Reshaping an antibody against the PksJ carrier domain

The starting design was an antibody Fv set against a mostly helical face of a carrier domain from the Bacillus subtilis polyketide synthase PksJ. All structures and outcomes described here were computed, not measured.

Target: TSPKNIQDTVFTIWQEVLKTSDIEWDDGFFDVGGDSLLAVTVADRIKHELSCEFSVTDLFEYSTIKNISQYITEQR

Starting design: VH: QVQLVQSGAEVKKPGASVKVSCKASGYTFIYFFVHWVRQAPGQGLEWMGYILWAGGYKKYAQNFQDRVTMTRDTSISTAYMELSRLRSDDTAVYYCARLDLLTIETFKAYWGQGTTVTVSS VL: DIVMSQSPSSLSASVGDRVTITCKSSQSLYNDYYKVNYLAWYQQKPGKSPKLLIYWASIRASGVPDRFSGSGSGTDFTLTISSLQPEDFATYYCQQLASLWTFGQGTKLEIK

Structure prediction before any mutation:
Amino acid sequence: TSPKNIQDTVFTIWQEVLKTSDIEWDDGFFDVGGDSLLAVTVADRIKHELSCEFSVTDLFEYSTIKNISQYITEQR
Amino acid sequence: QVQLVQSGAEVKKPGASVKVSCKASGYTFIYFFVHWVRQAPGQGLEWMGYILWAGGYKKYAQNFQDRVTMTRDTSISTAYMELSRLRSDDTAVYYCARLDLLTIETFKAYWGQGTTVTVSS
Amino acid sequence: DIVMSQSPSSLSASVGDRVTITCKSSQSLYNDYYKVNYLAWYQQKPGKSPKLLIYWASIRASGVPDRFSGSGSGTDFTLTISSLQPEDFATYYCQQLASLWTFGQGTKLEIK
Repeated sequence: TSPKNIQDTVFTIWQEVLKTSDIEWDDGFFDVGGDSLLAVTVADRIKHELSCEFSVTDLFEYSTIKNISQYITEQR
Repeated sequence: QVQLVQSGAEVKKPGASVKVSCKASGYTFIYFFVHWVRQAPGQGLEWMGYILWAGGYKKYAQNFQDRVTMTRDTSISTAYMELSRLRSDDTAVYYCARLDLLTIETFKAYWGQGTTVTVSS
Repeated sequence: DIVMSQSPSSLSASVGDRVTITCKSSQSLYNDYYKVNYLAWYQQKPGKSPKLLIYWASIRASGVPDRFSGSGSGTDFTLTISSLQPEDFATYYCQQLASLWTFGQGTKLEIK
């Protein structure tokens, strides 16, 4: 999957789980309305939809769509 | 094993502030939330808010929004809850609680022993 | 805010009895993605902090005896103690985790 597809997928997951399109790619997940259960949901969706190693720990650590997408890209 | 140890009992006058500490011991995962919950005598559990340990993001219950401050000091593994402009109905046991939720299948909750705060003239 | 209502507020029972405590939420706690309900049950003994018994409405926490079970979905939930033991004297709380945290008002269980 290309880097653009990774970013678009992560962005779409955030939009759907947070129920908003008002998200910048360098916004922190918890700054735009994330909470612990939403974080678990996002991490699980990223893991399965992008077929990658990704956990809620990674969401806490990388925090933004930009950093998460970079982390997933480098994993491959 | 994670243990949460809270500061000792406090007696305060109306109008004062109280700051309760919650120190984590044992090996700790640093990406978690510390929740604060209080319990007035003979009453149920009332959620006050949380602080995200990494980064310090906070969310407070609406009825405490203008009186509560939650902070943490990562160098000593301690979270704090401060409640200002105390009233007699703030008399309660105050608990810190940590929720570790890594996947939907792994759910672990840790509670401090509670801190009794008595507000009386 | 999601309001949680427990009933009864108190009850007395004998060792060996089956005890049922109910909890109702003002909004559905069902999560469509995981197909689980965001509800937990806690036991609290006098002078002690709450202890997690059941999470996601029906899953026993580690170390919790088999006599404790949870059931229900959506807005209606039940905690059952199948054969009451002397150590089960406590207050029981339900908690929703779907939108921040809200607790039921508690059910005090007294052993006759």

Antibody residues are marked HC (heavy chain) or LC (light chain) and numbered sequentially along each chain; unmarked residues belong to the target.

HC Y31, HC F33, HC L52 and HC Y57 gathered around the target's F30 and F60. HC L101 lay against L37 and V40, and HC L102 against V56. LC Y38 and LC W56 also met L37, while LC Y33 and LC Y34 covered the helix from V40 to R45.

1. The first variant combined HC L52→F and HC G55→K in CDR-H2. The leucine had rested on F30, and the glycine had no stable contact. The pair outperformed the start in silico and became the parent. The phenylalanine settled against F60 while the lysine grazed F60 and E61. Aromatic packing may have helped, but neither substitution was tested alone.

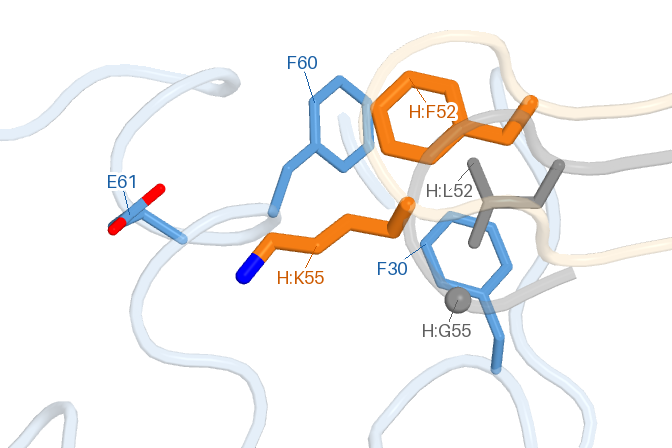
HC L52→F and HC G55→K with target F30, F60 and E61, showing old side chains in gray, new ones in orange and target residues in blue. Dashes in these pictures mark polar contacts in a single prediction; a bond that most other predictions lack is treated as absent in the text.

2. HC Y50→L replaced a CDR-H2 tyrosine that brushed G34 and D35. It was predicted to weaken binding slightly and was dropped. The leucine made no lasting contact, although HC F52 reached F30, and HC K55 and HC Y57 gained hydrogen bonds. The contacts did not readily explain the decline.

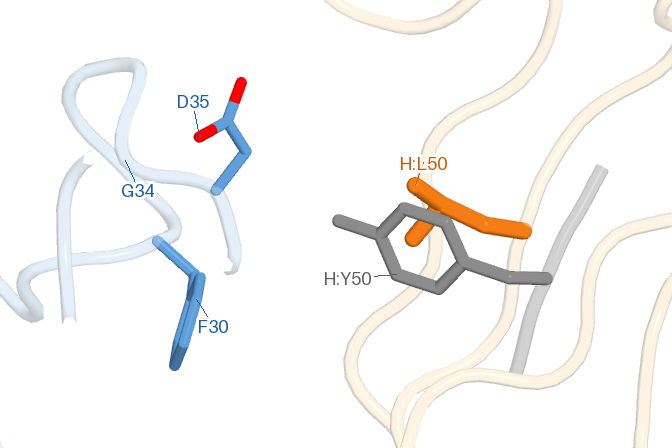
HC Y50→L with target F30, G34 and D35.

3. LC Y34→F removed the hydroxyl from a CDR-L1 tyrosine that lay against V40, T41 and D44 and hydrogen-bonded to the V40 backbone. The substitution was predicted to be beneficial and was kept. Phenylalanine preserved the packing, suggesting that the hydrogen bond had not repaid the cost of burying a polar group.

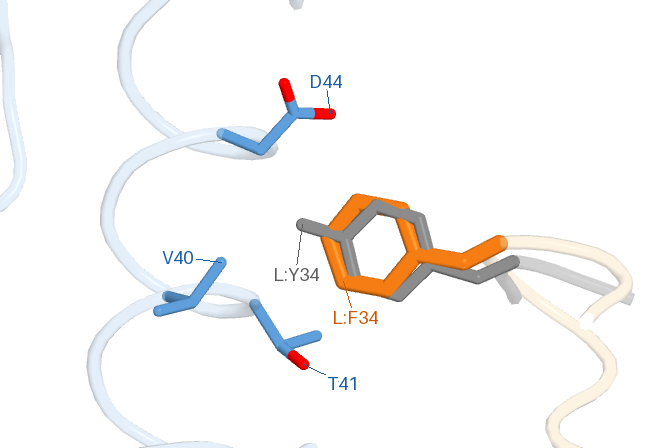
LC Y34→F with target V40, T41 and D44.

4. HC Y57→V shrank a CDR-H2 residue that leaned on F30. The change was predicted to be neutral, and the parent stayed. Valine still reached F30, so a modest nonpolar contact appeared sufficient there.

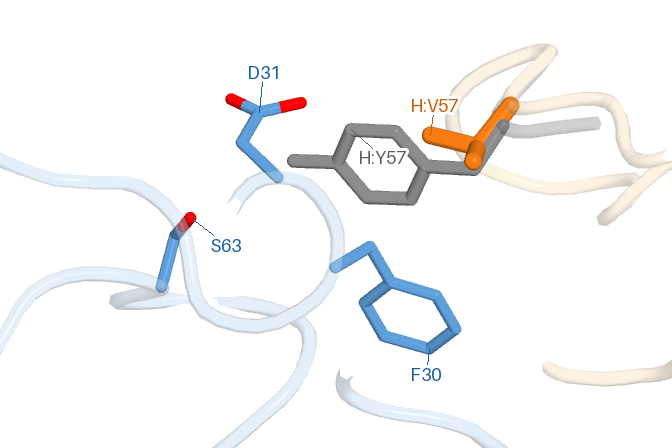
HC Y57→V with target F30, D31 and S63.

5. HC F29→S, in CDR-H1, replaced a ring that touched T57. The variant matched the parent in silico and was not adopted. Serine lost that contact, while HC K55 gained a hydrogen bond to the F60 backbone. Either the two effects offset each other or the ring had contributed little.

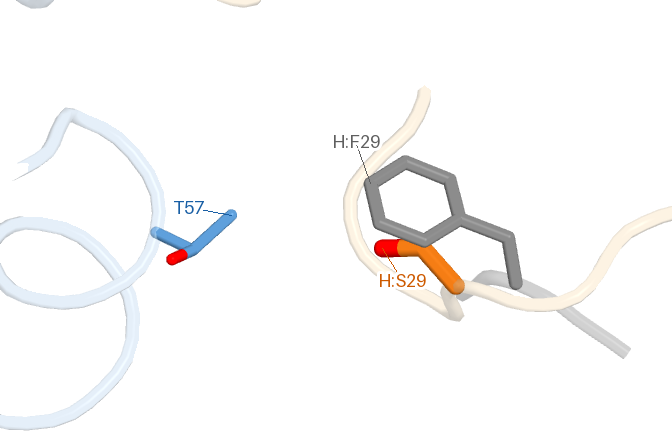
HC F29→S with target T57.

6. HC F29→Y, HC Y31→I, HC K55→Y and LC Y38→F came together. HC F29 had touched T57, and HC Y31 had covered T57 and F60 while hydrogen-bonding to E61. HC K55 had skimmed F60 and E61, and LC Y38 had met L37. The set was expected to hurt greatly and was discarded. HC Y55 engaged F60 and bonded to E61, and LC F38 retained L37, but both substituted CDR-H1 residues lost contact. Removing HC Y31 was a plausible cause, though not an isolated one.

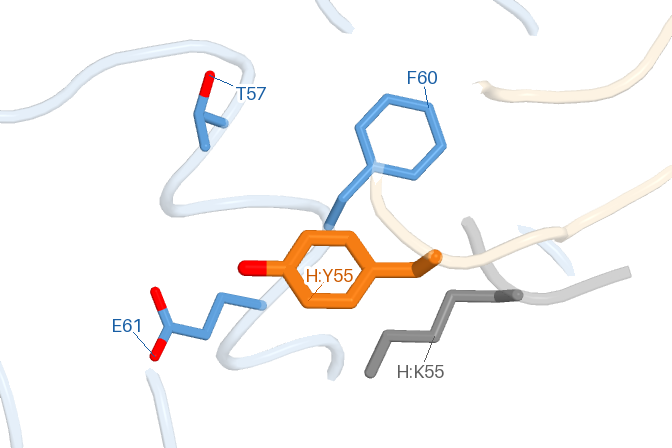
HC K55→Y with target T57, F60 and E61.

7. LC Y33→K changed a CDR-L1 tyrosine that spanned T41, D44 and R45 and hydrogen-bonded to D44. It underperformed by a wide margin in silico and was rejected. The complex could not be modelled reliably, leaving the new contacts unknown. Lysine could in principle pair with D44, but it probably lacked the ring's flat packing surface and may have been repelled by R45.

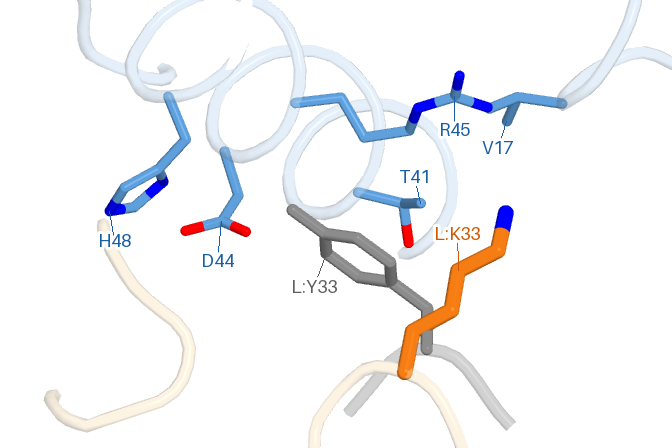
LC Y33→K with target T41, D44, R45 and H48.

8. This variant carried HC T103→E, LC F34→L, LC I59→T and LC L97→F. LC F34 had pressed against V40, T41 and D44. HC T103 had only grazed V40, LC L97 had brushed L37, and LC I59 had no stable contact. The combination was predicted to be strongly deleterious, so the parent remained. No dependable binding geometry emerged. Losing the LC F34 ring or placing a charge near nonpolar V40 might have been responsible.

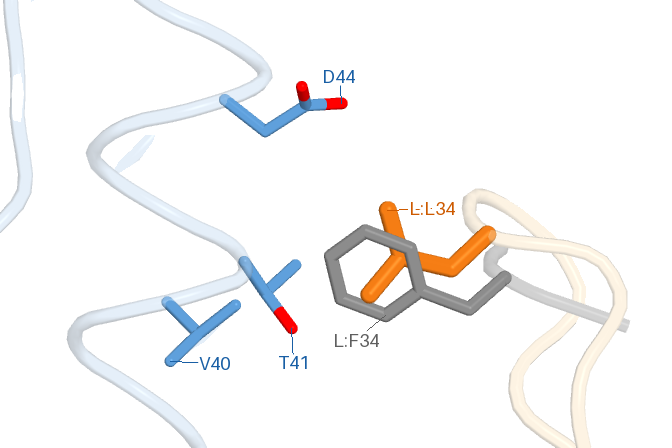
LC F34→L with target V40, T41 and D44.

9. HC W53→H and HC A54→Y in CDR-H2 were joined by HC A109→L in CDR-H3 and LC A98→K in CDR-L3. None of the old residues had consistently touched the target. The variant was predicted to strengthen binding and became the parent. Only HC Y54 made a new contact, a hydrogen bond to E61. Tyrosine's longer reach offered a likely explanation, although the other substitutions may have contributed.

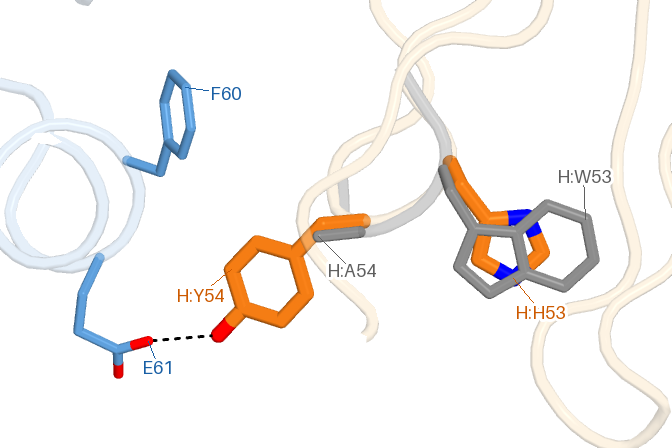
HC A54→Y and HC W53→H with target F60 and E61.

10. HC F32→Y, LC Y30→F and LC N31→D altered CDR-H1 and CDR-L1 positions with no lasting target contact. Together they were predicted to be neutral and were not carried forward. The new side chains also stayed off the target, which probably explained the indifference.

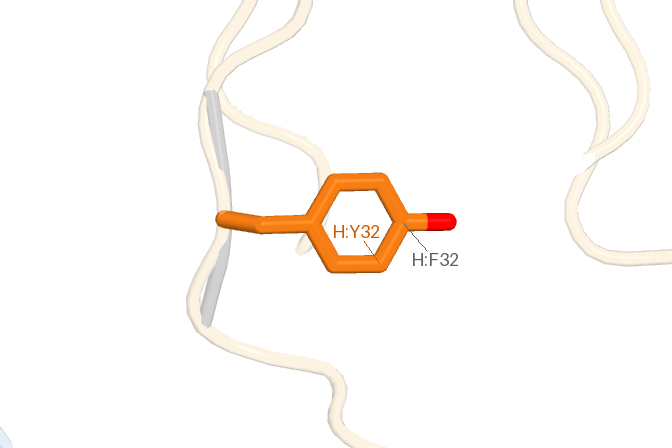
HC F32→Y, with no target residue close enough to draw.

11. HC Y50→N, HC F52→Y and HC K55→R all fell in CDR-H2. The phenylalanine had rested on F60, the tyrosine had skimmed G34 and D35, and the lysine had brushed F60, E61 and S63. The variant underperformed in silico and was set aside. HC Y52 met F30 instead, HC N50 made no stable contact, and HC R55 grazed only S63. HC F33 also lost F60, and HC Y31 lost T57 and its hydrogen bond to E61, suggesting a looser fit around that helix.

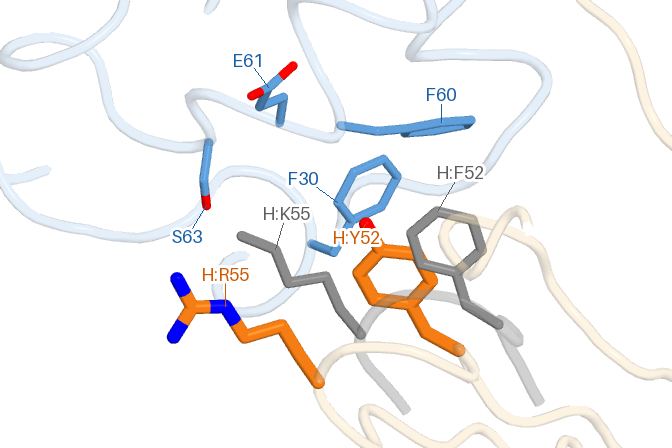
HC F52→Y and HC K55→R with target F30, F60, E61 and S63.

12. Next came HC I30→L, HC F52→N and HC L109→E. Of the old residues, only HC F52 had a steady partner, F60. The set was expected to hurt slightly and was dropped. Asparagine still lay against F60 and the other two remained off the target. HC Y54 and HC K55 settled onto F60, but HC L102 lost V56 and LC Y33 lost T41. These trades may have nearly cancelled.

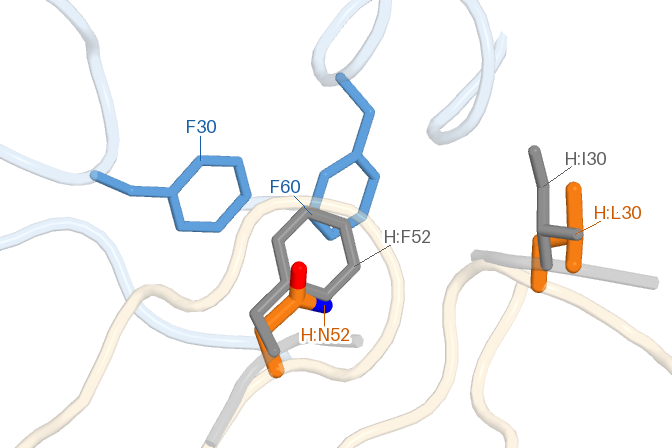
HC F52→N and HC I30→L with target F30 and F60.

13. HC V34→L, LC Y30→F and LC S99→D changed residues in CDR-H1, CDR-L1 and CDR-L3 that had no stable target contact. The variant slightly outperformed the parent in silico and replaced it. The new residues did not engage the target either, so direct contacts did not explain the gain.

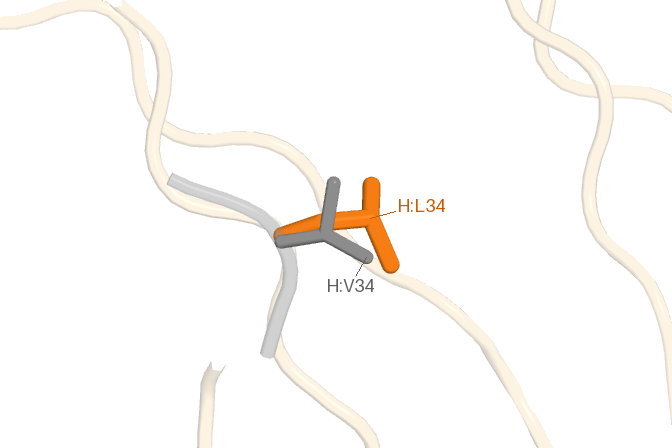
HC V34→L, with no target residue near enough to show.

14. HC F52→L and HC Y57→K replaced two CDR-H2 rings. Both had touched F30 in this parent, and HC F52 had also touched F60. The pair was predicted to weaken binding and was not kept. Leucine retained both partners, but lysine only skimmed F30 and D31. HC Y54 also lost its bond to E61, and HC F33 lost F60. A charged side chain may have covered F30 less well than tyrosine or valine, though the smaller leucine could have shared the blame.

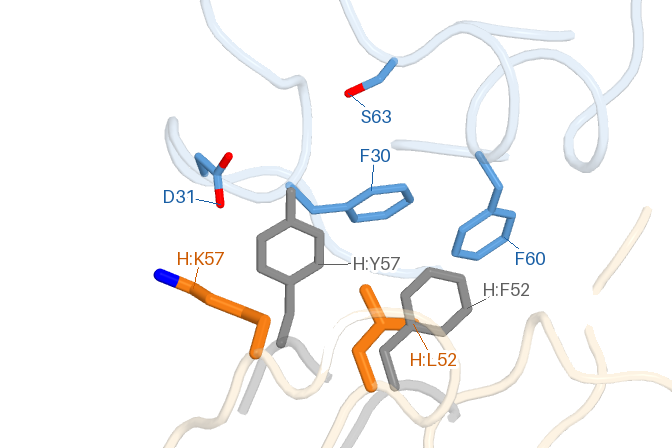
HC F52→L and HC Y57→K with target F30, D31, F60 and S63.

15. HC Y31→I, HC Y54→M and LC Y33→H exchanged three tyrosines. Both HC residues had hydrogen-bonded to E61, with HC Y31 also covering T57 and F60. LC Y33 had spanned T41, D44 and R45 and bonded to D44. The combination was predicted to be deleterious, and the parent stood. HC I31 met F30 and F60, and HC M54 met F60, but neither bonded to E61. LC H33 kept the D44 bond and the R45 contact while losing T41. The lost E61 bonds and reduced packing along the T41 helix were both plausible causes.

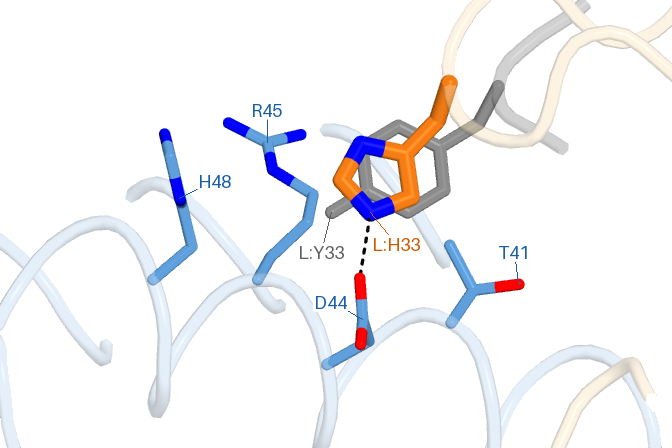
LC Y33→H with target T41, D44, R45 and H48.

The best design was variant 13, which far outperformed the start in silico and had a confidently modelled interface. It carried HC V34→L, HC L52→F, HC W53→H, HC A54→Y, HC G55→K and HC A109→L, along with LC Y30→F, LC Y34→F, LC A98→K and LC S99→D.

Final design: VH: QVQLVQSGAEVKKPGASVKVSCKASGYTFIYFFLHWVRQAPGQGLEWMGYIFHYKGYKKYAQNFQDRVTMTRDTSISTAYMELSRLRSDDTAVYYCARLDLLTIETFKLYWGQGTTVTVSS VL: DIVMSQSPSSLSASVGDRVTITCKSSQSLFNDYFKVNYLAWYQQKPGKSPKLLIYWASIRASGVPDRFSGSGSGTDFTLTISSLQPEDFATYYCQQLKDLWTFGQGTKLEIK

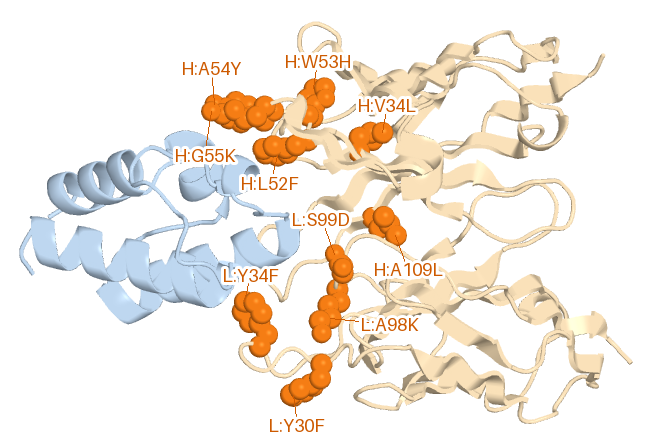
The final complex, with the target in pale blue, the antibody in pale orange and side chains that differ from the start as orange spheres.

Against this target, the predictions favored broad nonpolar coverage with hydrogen bonds to the acidic E61 and D44. Phenylalanines at HC 33 and HC 52 covered F30 and F60, while tyrosines at HC 31 and HC 54 reached E61, although none of these positions was tested alone. HC L101, HC L102, LC Y38 and LC W56 supplied the packing around L37, V40 and V56. Single substitutions gave the clearest preferences: tyrosine over lysine at LC 33, phenylalanine over tyrosine at LC 34, and room for something smaller at HC 29 and HC 57. The predictions disfavored combinations that removed HC Y31, removed the ring at LC 34, or replaced HC F52. They also argued against trading a well-seated ring for lysine, even with an acidic target residue nearby.